The starting design is a 90-residue minibinder that rests three helices and parts of its loops against an ArsR family transcriptional regulator from Thermoproteaceae. All structures and binding outcomes here are predictions, with no experimental measurements behind them.

Target sequence: MSKPSFPLHYVIYQYLKMKKESSIKDLMQALKAFGYENVDEGEVLRVLMRLELNGLVAVSTDRKYKYYIKLRQ

Starting binder sequence: MTERERYRREGLSPEEIRRDVAEARRRYEAAERAGRLPGADSFNYDNDPEIVALTDEYWRVKGAGDSPAARRRLAAIRARYLAVVAEREQ

The predicted pose of the binder on its target:
Amino acid sequence: MSKPSFPLHYVIYQYLKMKKESSIKDLMQALKAFGYENVDEGEVLRVLMRLELNGLVAVSTDRKYKYYIKLRQ
Amino acid sequence: MTERERYRREGLSPEEIRRDVAEARRRYEAAERAGRLPGADSFNYDNDPEIVALTDEYWRVKGAGDSPAARRRLAAIRARYLAVVAEREQ
């Protein structure tokens, strides 16, 4: 398969619905395995902002550490 | 587990990743059959230059710590984001 067959935001949300929570490191690894090898953290962060602003996830961040994502019920 | 420990968690094994991806594919395909997939148009505004700029600022402000000024700025970013989305969805 030469490129992913699913929208990035859909795959991210489905992954989080299954895992309930994830570090951004774990999320990035999952996306690479799903065929999003060229997606960068900026693209993922745009999706995460969209999900958080729509009340679907909560993202924690610290200036020393990366992001941790929890699914909102 | 503390929030910092969660940030430092080790990655998933290759088999866990493969399993999770396969399940996501099944759920996506089921949603497609049921007619519940978001349209392809919903992707395009994620790369919109204004959305990109709003996102960069959002995470910068949020990462700098909580304060009344930060909360006001995040609310303004949210309001502008929703307005941009509404314009793109028309």
């Amino acid at each position: 398969m030469s490129k992913p067959s699913f929208p990035l935001h859909y795959v991210i949300y489905q992954y989080l619905k299954m895992k309930k929570e994830s570090s951004i490191k774990d999320l990035m690894q999952a996306l690479k395995a799903f065929g999003y090898e060229n997606v960068d953290e900026g693209e993922v962060l745009r999706v995460l902002m969209r999900l958080e602003l729509n009340g679907l996830v909560a993202v924690s961040t610290d200036r020393k550490y990366k992001y941790y994502i929890k699914l909102r019920q | 587990m503390t929030e910092r420990e969660r940030y430092r968690r080790e990655g998933l094994s290759p088999e866990e990743i493969r399993r999770d991806v396969a399940e996501a594919r099944r759920r996506y395909e089921a949603a497609e059959r049921a007619g519940r997939l978001p349209g392809a148009d919903s992707f395009n505004y994620d790369n919109d230059p204004e959305i990109v700029a709003l996102t960069d600022e959002y995470w910068r402000v949020k990462g700098a710590g909580d304060s009344p000024a930060a909360r006001r700025r995040l609310a303004a970013i949210r309001a502008r984001y929703l307005a941009v989305v509404a314009e793109r969805e028309q």

The binder covers two main patches. On the first, its helix 1 lays Ile17, Val21, Arg25 and Tyr28 across a surface that includes target Phe6, Tyr10, Ala30 and Phe34, while binder Asp20 forms a salt bridge with target Lys19. On the second, Tyr58 and Trp59 of binder helix 2 and Tyr81 of helix 3 gather around target Met49 and its hydrophobic neighbors. Charge pairs border this patch, joining binder Lys62 to target Glu52 and binder Asp46 to target Arg50. Each variant carries one or more swaps in the binder, and is both made from and compared with the best design so far.

The first variant, Y7R/R27E/W59F, ranks about level with the start. Arg7 gives up the tyrosine's loop contact with target Tyr65, and position 27 stays at the fringe of the interface. In a shifted pose, Phe59 still meets target Leu45, Leu48, Met49, Val59 and Tyr67, but it lacks the ring NH that hydrogen-bonds tryptophan to the Leu45 backbone. The retained packing, with new contacts from neighboring helix 2 residues, may offset that loss.

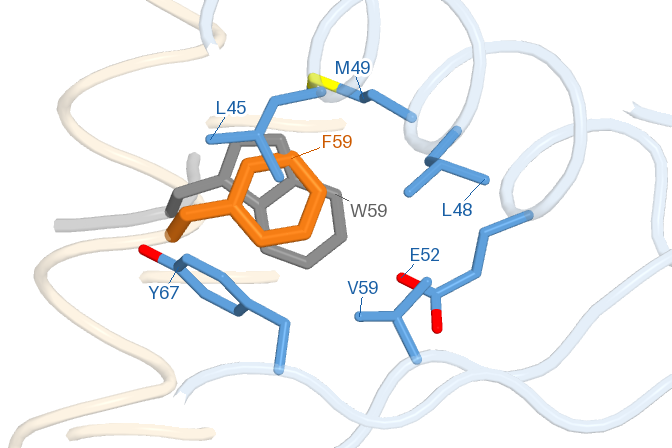
W59F beside target Leu45, Met49, Val59 and Tyr67, with the old side chain in gray, the new one in orange and target residues in blue. Dashes in these pictures mark polar contacts in a single prediction; the text counts only contacts that most of the models share.

Y7S/L12T/R27I leaves the ranking essentially unchanged. Ser7 loses target Tyr65, and Thr12 only grazes target Asp26. Ile27 finds a nonpolar partner in target Met18, and binder Glu16 and Arg25 gain polar contacts, but these additions bring no net predicted benefit.

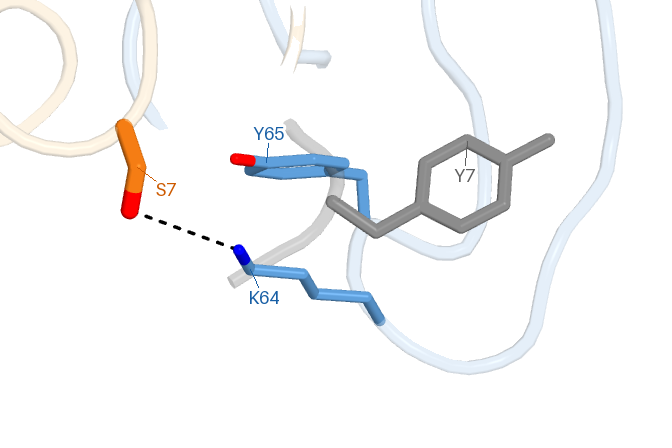
Y7S near target Lys64 and Tyr65, with the old binder superimposed on the new pose.

R8E/L37F/V52D is disfavored by the calculation. Position 8 has no stable target contact in either form, and Phe37 loses leucine's light touch on target Tyr10. Asp52 turns valine's packing against target Arg46 into a salt bridge, while the pose moves and binder Tyr45 leaves target Arg50. The new charge pair may not repay the lost packing, although no single swap can be blamed.

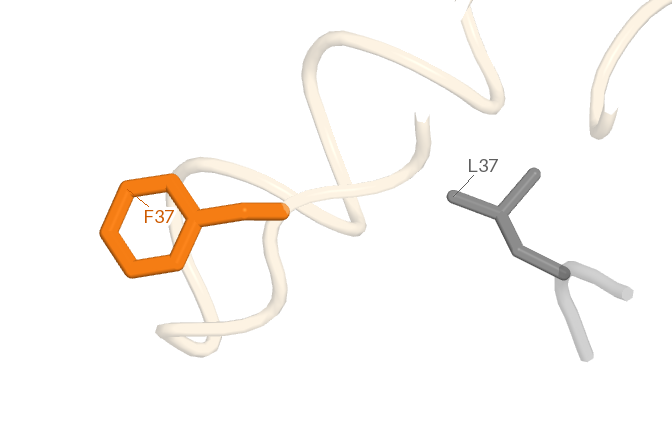
L37F, with the old binder overlaid on the new pose and no target residue near enough to show.

E23R/R25F/Y81E ranks worse. Originally, Glu23 lies against target Met18, Arg25 against target Phe6 and Phe34, and Tyr81 against target Met49, Arg50 and Leu53. The variant cannot be placed reliably, so its contacts are unknown. Trading an aromatic ring for a carboxylate beside methionine and leucine is one plausible cost.

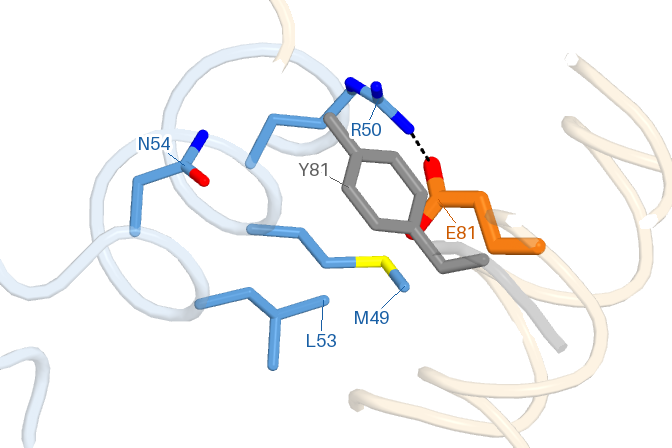
Y81E with target Met49, Arg50, Leu53 and Asn54.

D20L is predicted to be harmless. Leucine keeps this helix 1 position against target Tyr15 and Met18 but gives up the salt bridge to target Lys19 as the pose adjusts. Either the bridge contributes little or nonpolar packing makes up for it.

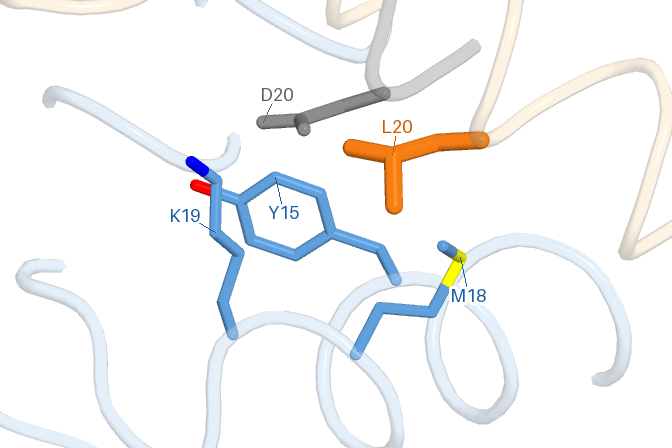
D20L beside target Tyr15, Met18 and Lys19.

Y7R on its own makes no appreciable difference to the ranking. The pose shifts and the contact with target Tyr65 disappears, which suggests that this aromatic pairing is dispensable.

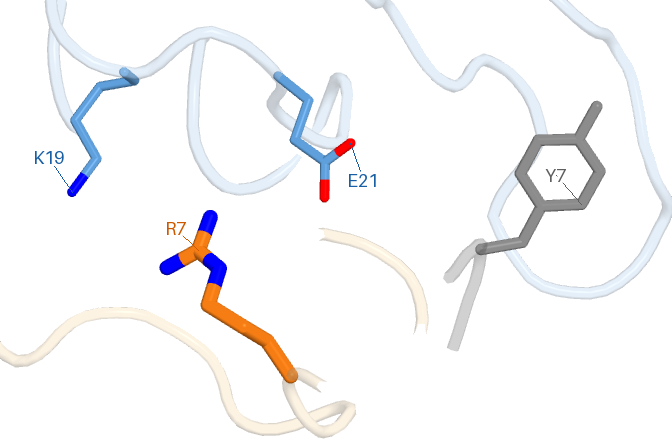
Y7R with target Lys19 and Glu21, the old binder aligned to the new pose.

Y58I yields a far poorer predicted binder. Tyr58 does two jobs on helix 2, covering target Met49 and Leu53 and hydrogen-bonding to target Glu52. With isoleucine, no dependable pose emerges. A shorter, branched side chain without a hydroxyl probably supplies neither the ring's reach nor its polar tip, so hydrophobicity alone seems insufficient here.

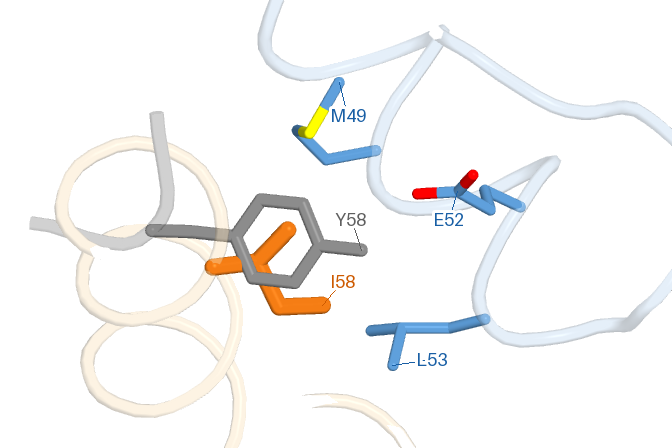
Y58I among target Met49, Glu52 and Leu53.

With G11E/D46E/T55V, the modelled interaction gets weaker. Before the swaps, Gly11 skims target Asp26, Thr55 rests on target Arg46 and Met49, and Asp46 makes a backbone hydrogen bond with target Arg46 and a salt bridge with target Arg50. The new placement is uncertain. An acid near target Asp26, a longer reach at binder position 46 or the loss of threonine's hydroxyl could each contribute.

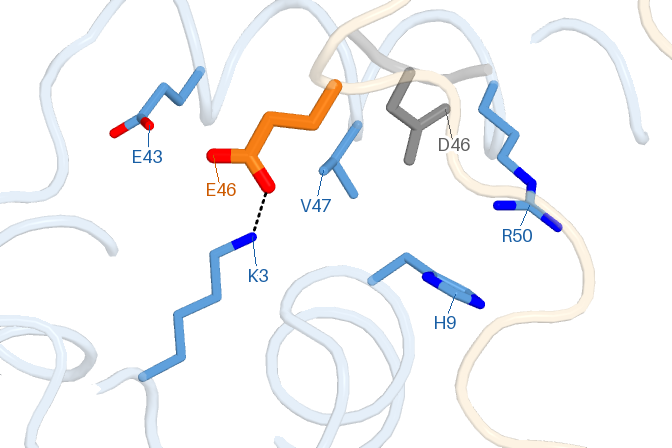
D46E with target Lys3, His9, Glu43, Val47 and Arg50.

R6K/L12K/Y58R ranks far worse. The loop swaps alter Arg6, which contacts target Tyr68, and the peripheral Leu12, and the calculation settles on no trustworthy arrangement. Given Y58I, losing Tyr58 is the likeliest cause. Arginine could in principle pair with target Glu52, but it is probably a poor substitute for an aromatic ring over target Met49 and Leu53.

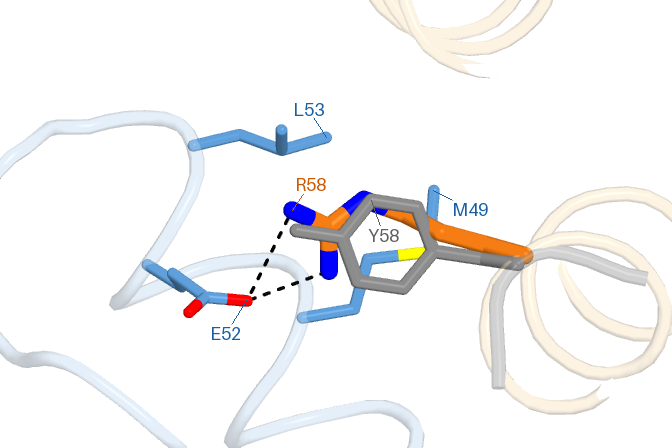
Y58R beside target Met49, Glu52 and Leu53.

E23Y/R25L/K62L is strongly disfavored by the calculation. Leucine cannot reproduce Lys62's salt bridge to target Glu52 or its hydrogen bond to the backbone of target Val59. The other swaps change helix 1 where it meets target Met18, Phe6 and Phe34. Since the resulting pose is unreliable, the damage could come from either patch or both.

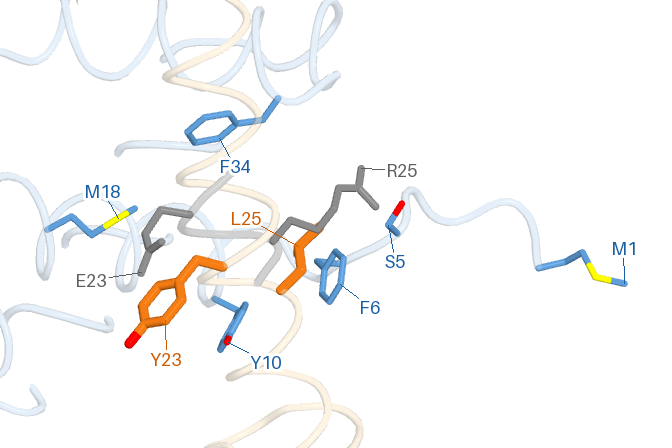
R25L and E23Y with target Phe6, Tyr10, Met18 and Phe34.

Y7K is neutral in the ranking. Lysine only brushes target Lys64 and Tyr65, further evidence that this loop position needs no aromatic ring.

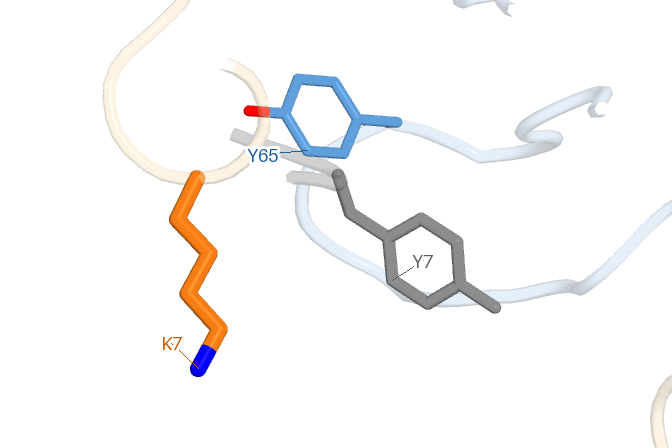
Y7K near target Tyr65, with the old binder overlaid on the new pose.

E10K is predicted to neither help nor harm. This loop residue trades a faint contact with target Asp26 for one with target Lys19, and binder Phe43 reaches target Val47 in the shifted pose. The charge reversal is probably too peripheral to matter. The starting design remains the best design so far.

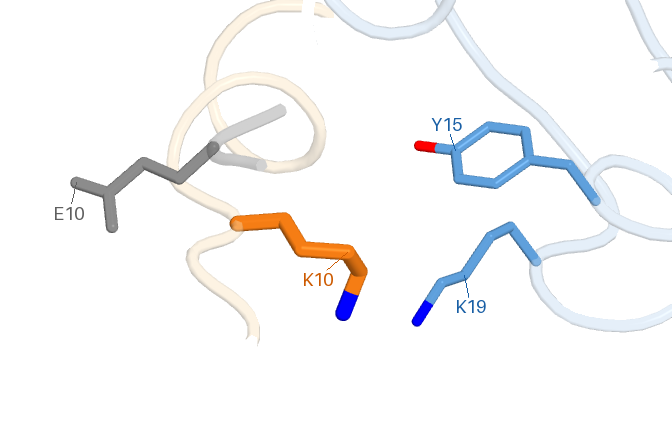
E10K near target Tyr15 and Lys19, with the old binder superimposed on the new pose.

R27E/Y28L/S42A ranks better and becomes the best design so far. On helix 1, Tyr28 lies against target Phe6, Pro7 and Tyr10, whereas Leu28 leaves Pro7 and adds target Val11, Gln14 and Phe34. Glu27 rests against target Gln14, which arginine only grazes, and position 42 has no lasting contact in either form. As the pose shifts, binder Ala24 meets target Met18, binder Glu32 meets target Phe6, and binder Arg25 hydrogen-bonds to the backbone of target Phe34. The smaller leucine may let the helix seat more closely among the target's aromatic rings, but the gain belongs to the three swaps together, and all are carried forward.

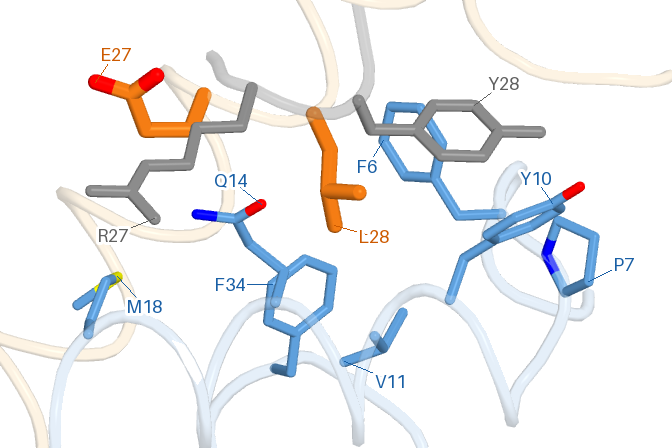
Y28L and R27E with target Phe6, Tyr10, Val11, Gln14 and Phe34.

D20F/L28Y/T55S ranks about the same as this new best design so far and is not kept. The restored Tyr28 returns to target Phe6, Pro7 and Tyr10, with a backbone hydrogen bond to Tyr10. Phe20 exchanges the bridge to target Lys19 for contacts with target Gln14, Tyr15, Met18 and Phe34, while Ser55 keeps threonine's partners. Binder Leu12 and Ile17 also move onto target Phe34. The new packing may compensate for losing Leu28, or leucine may matter less than its contacts suggest.

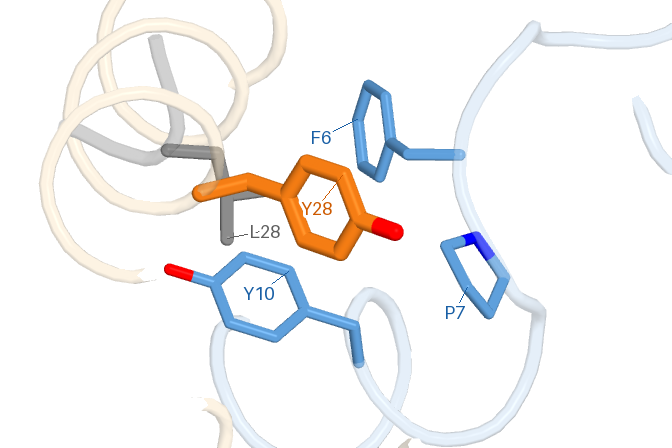
L28Y beside target Phe6, Pro7 and Tyr10, with the old binder aligned to the new pose.

W59Y is predicted to be harmful. Tyrosine keeps most of tryptophan's partners but loses target Leu48, and its hydrogen bond goes to the backbone of target Met49 instead of Leu45. Phenylalanine is tolerated in the first variant, albeit alongside other swaps, so a smaller ring is an incomplete explanation. The hydroxyl may sit awkwardly in this largely nonpolar pocket.

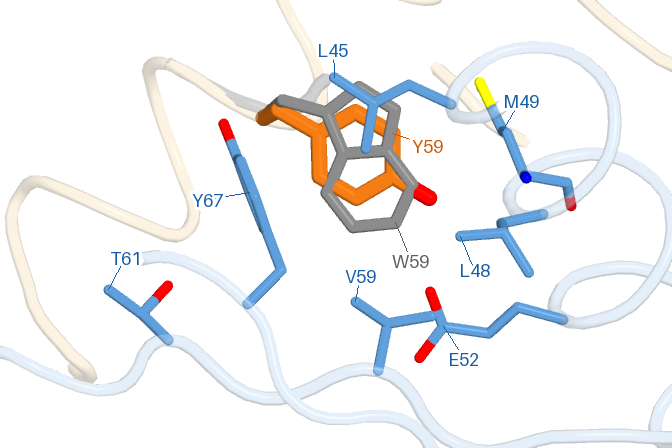
W59Y among target Leu45, Leu48, Met49, Val59 and Tyr67.

G11R leaves the modelled interaction about as strong as before. The long side chain makes only glancing contact with target Lys25, Asp26 and Gln29, and forms no salt bridge despite the nearby acid. Gly11 stays.

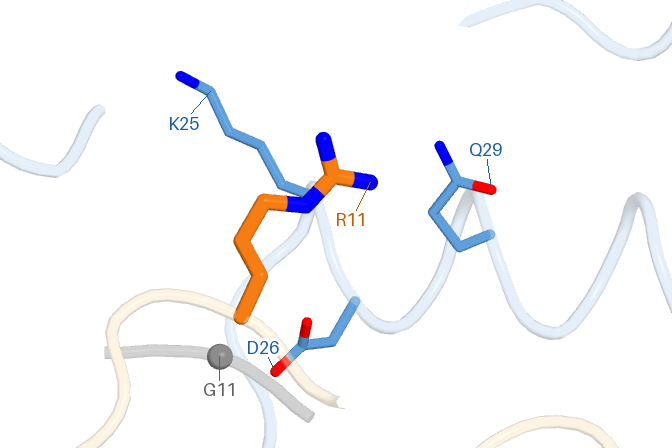
G11R near target Lys25, Asp26 and Gln29.

E27A ranks level with the best design so far. Alanine still contacts target Gln14, which suggests that the earlier gain does not depend on a negative charge at binder position 27. Glu27 is retained.

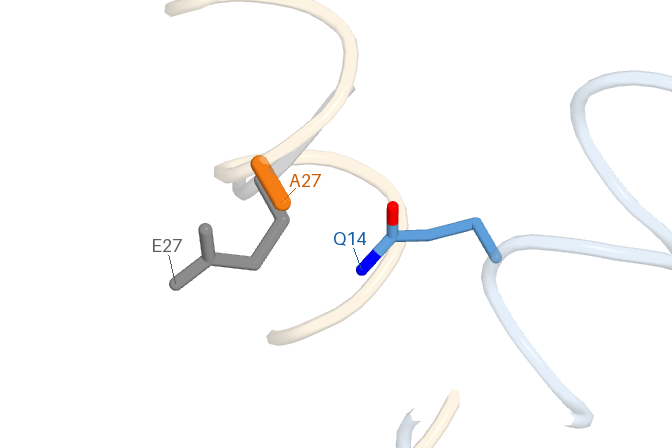
E27A beside target Gln14.

A70S is favored by the calculation and is carried forward. Neither alanine nor serine at this helix 3 position holds a contact with the target, so local contacts do not explain the result. The pose does change: binder Pro38 moves from target Tyr10 to Tyr13, binder Ala40 takes up target Tyr10, and binder Ala42 gains a backbone hydrogen bond to target Arg50. Meanwhile, binder Asp46 and Val52 lose their contacts with target Arg46.

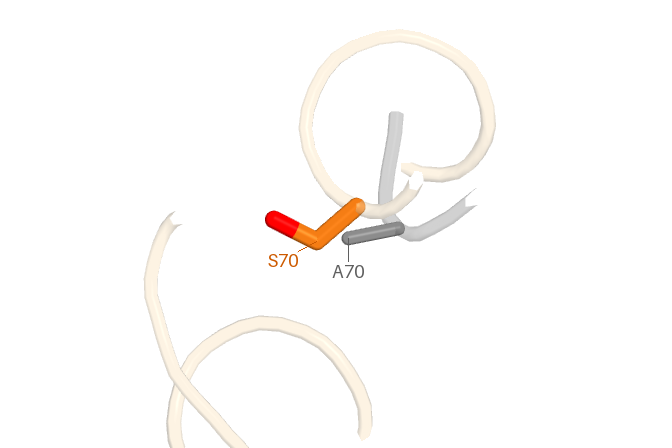
A70S, with no target residue close enough to appear.

The best design overall carries R27E/Y28L/S42A/A70S. It ranks far better than the start, and its interface is predicted with confidence.

Final binder sequence: MTERERYRREGLSPEEIRRDVAEARRELEAAERAGRLPGADAFNYDNDPEIVALTDEYWRVKGAGDSPASRRRLAAIRARYLAVVAEREQ

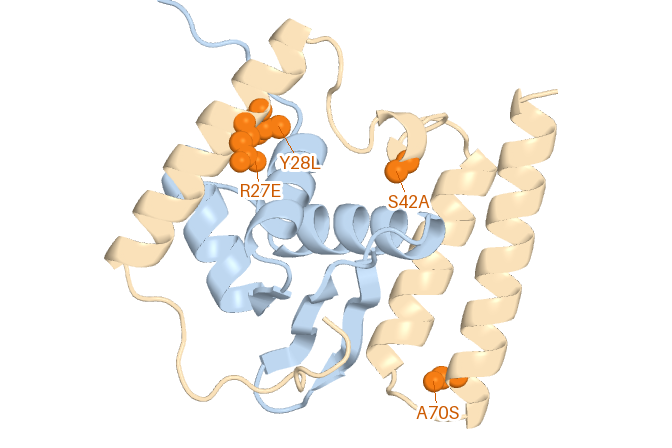
The final complex, with the target in pale blue, the binder in pale orange and the side chains changed by R27E/Y28L/S42A/A70S as orange spheres.

Against this target, the predictions most clearly favor aromatic side chains on binder helix 2. Position 58 is best served by tyrosine, which covers target Met49 and Leu53 while hydrogen-bonding to target Glu52. Position 59 favors tryptophan against target Leu45 and Met49, with phenylalanine a possible substitute. Around this core, the favored design pairs binder Lys62 with target Glu52, binder Asp46 with target Arg50 and binder Asp56 with target Arg46, and sets binder Tyr81 against target Leu53 and Asn54. None of these surrounding residues is tested alone.

On helix 1, the predictions favor nonpolar coverage of target Phe6, Tyr10 and Phe34, supplied by binder Leu28 and Val21, with binder Arg25 hydrogen-bonding to the target backbone. Binder positions 7, 10, 11, 20 and 27 accept the single swaps tried without predicted gain, while a noncontacting position such as 70 can still matter. The calculation disfavors isoleucine at binder position 58 and tyrosine at 59. It also disfavors the combinations that replace binder Arg25, Asp46, Val52, Tyr58, Lys62 or Tyr81, though the share of each swap in those losses remains uncertain.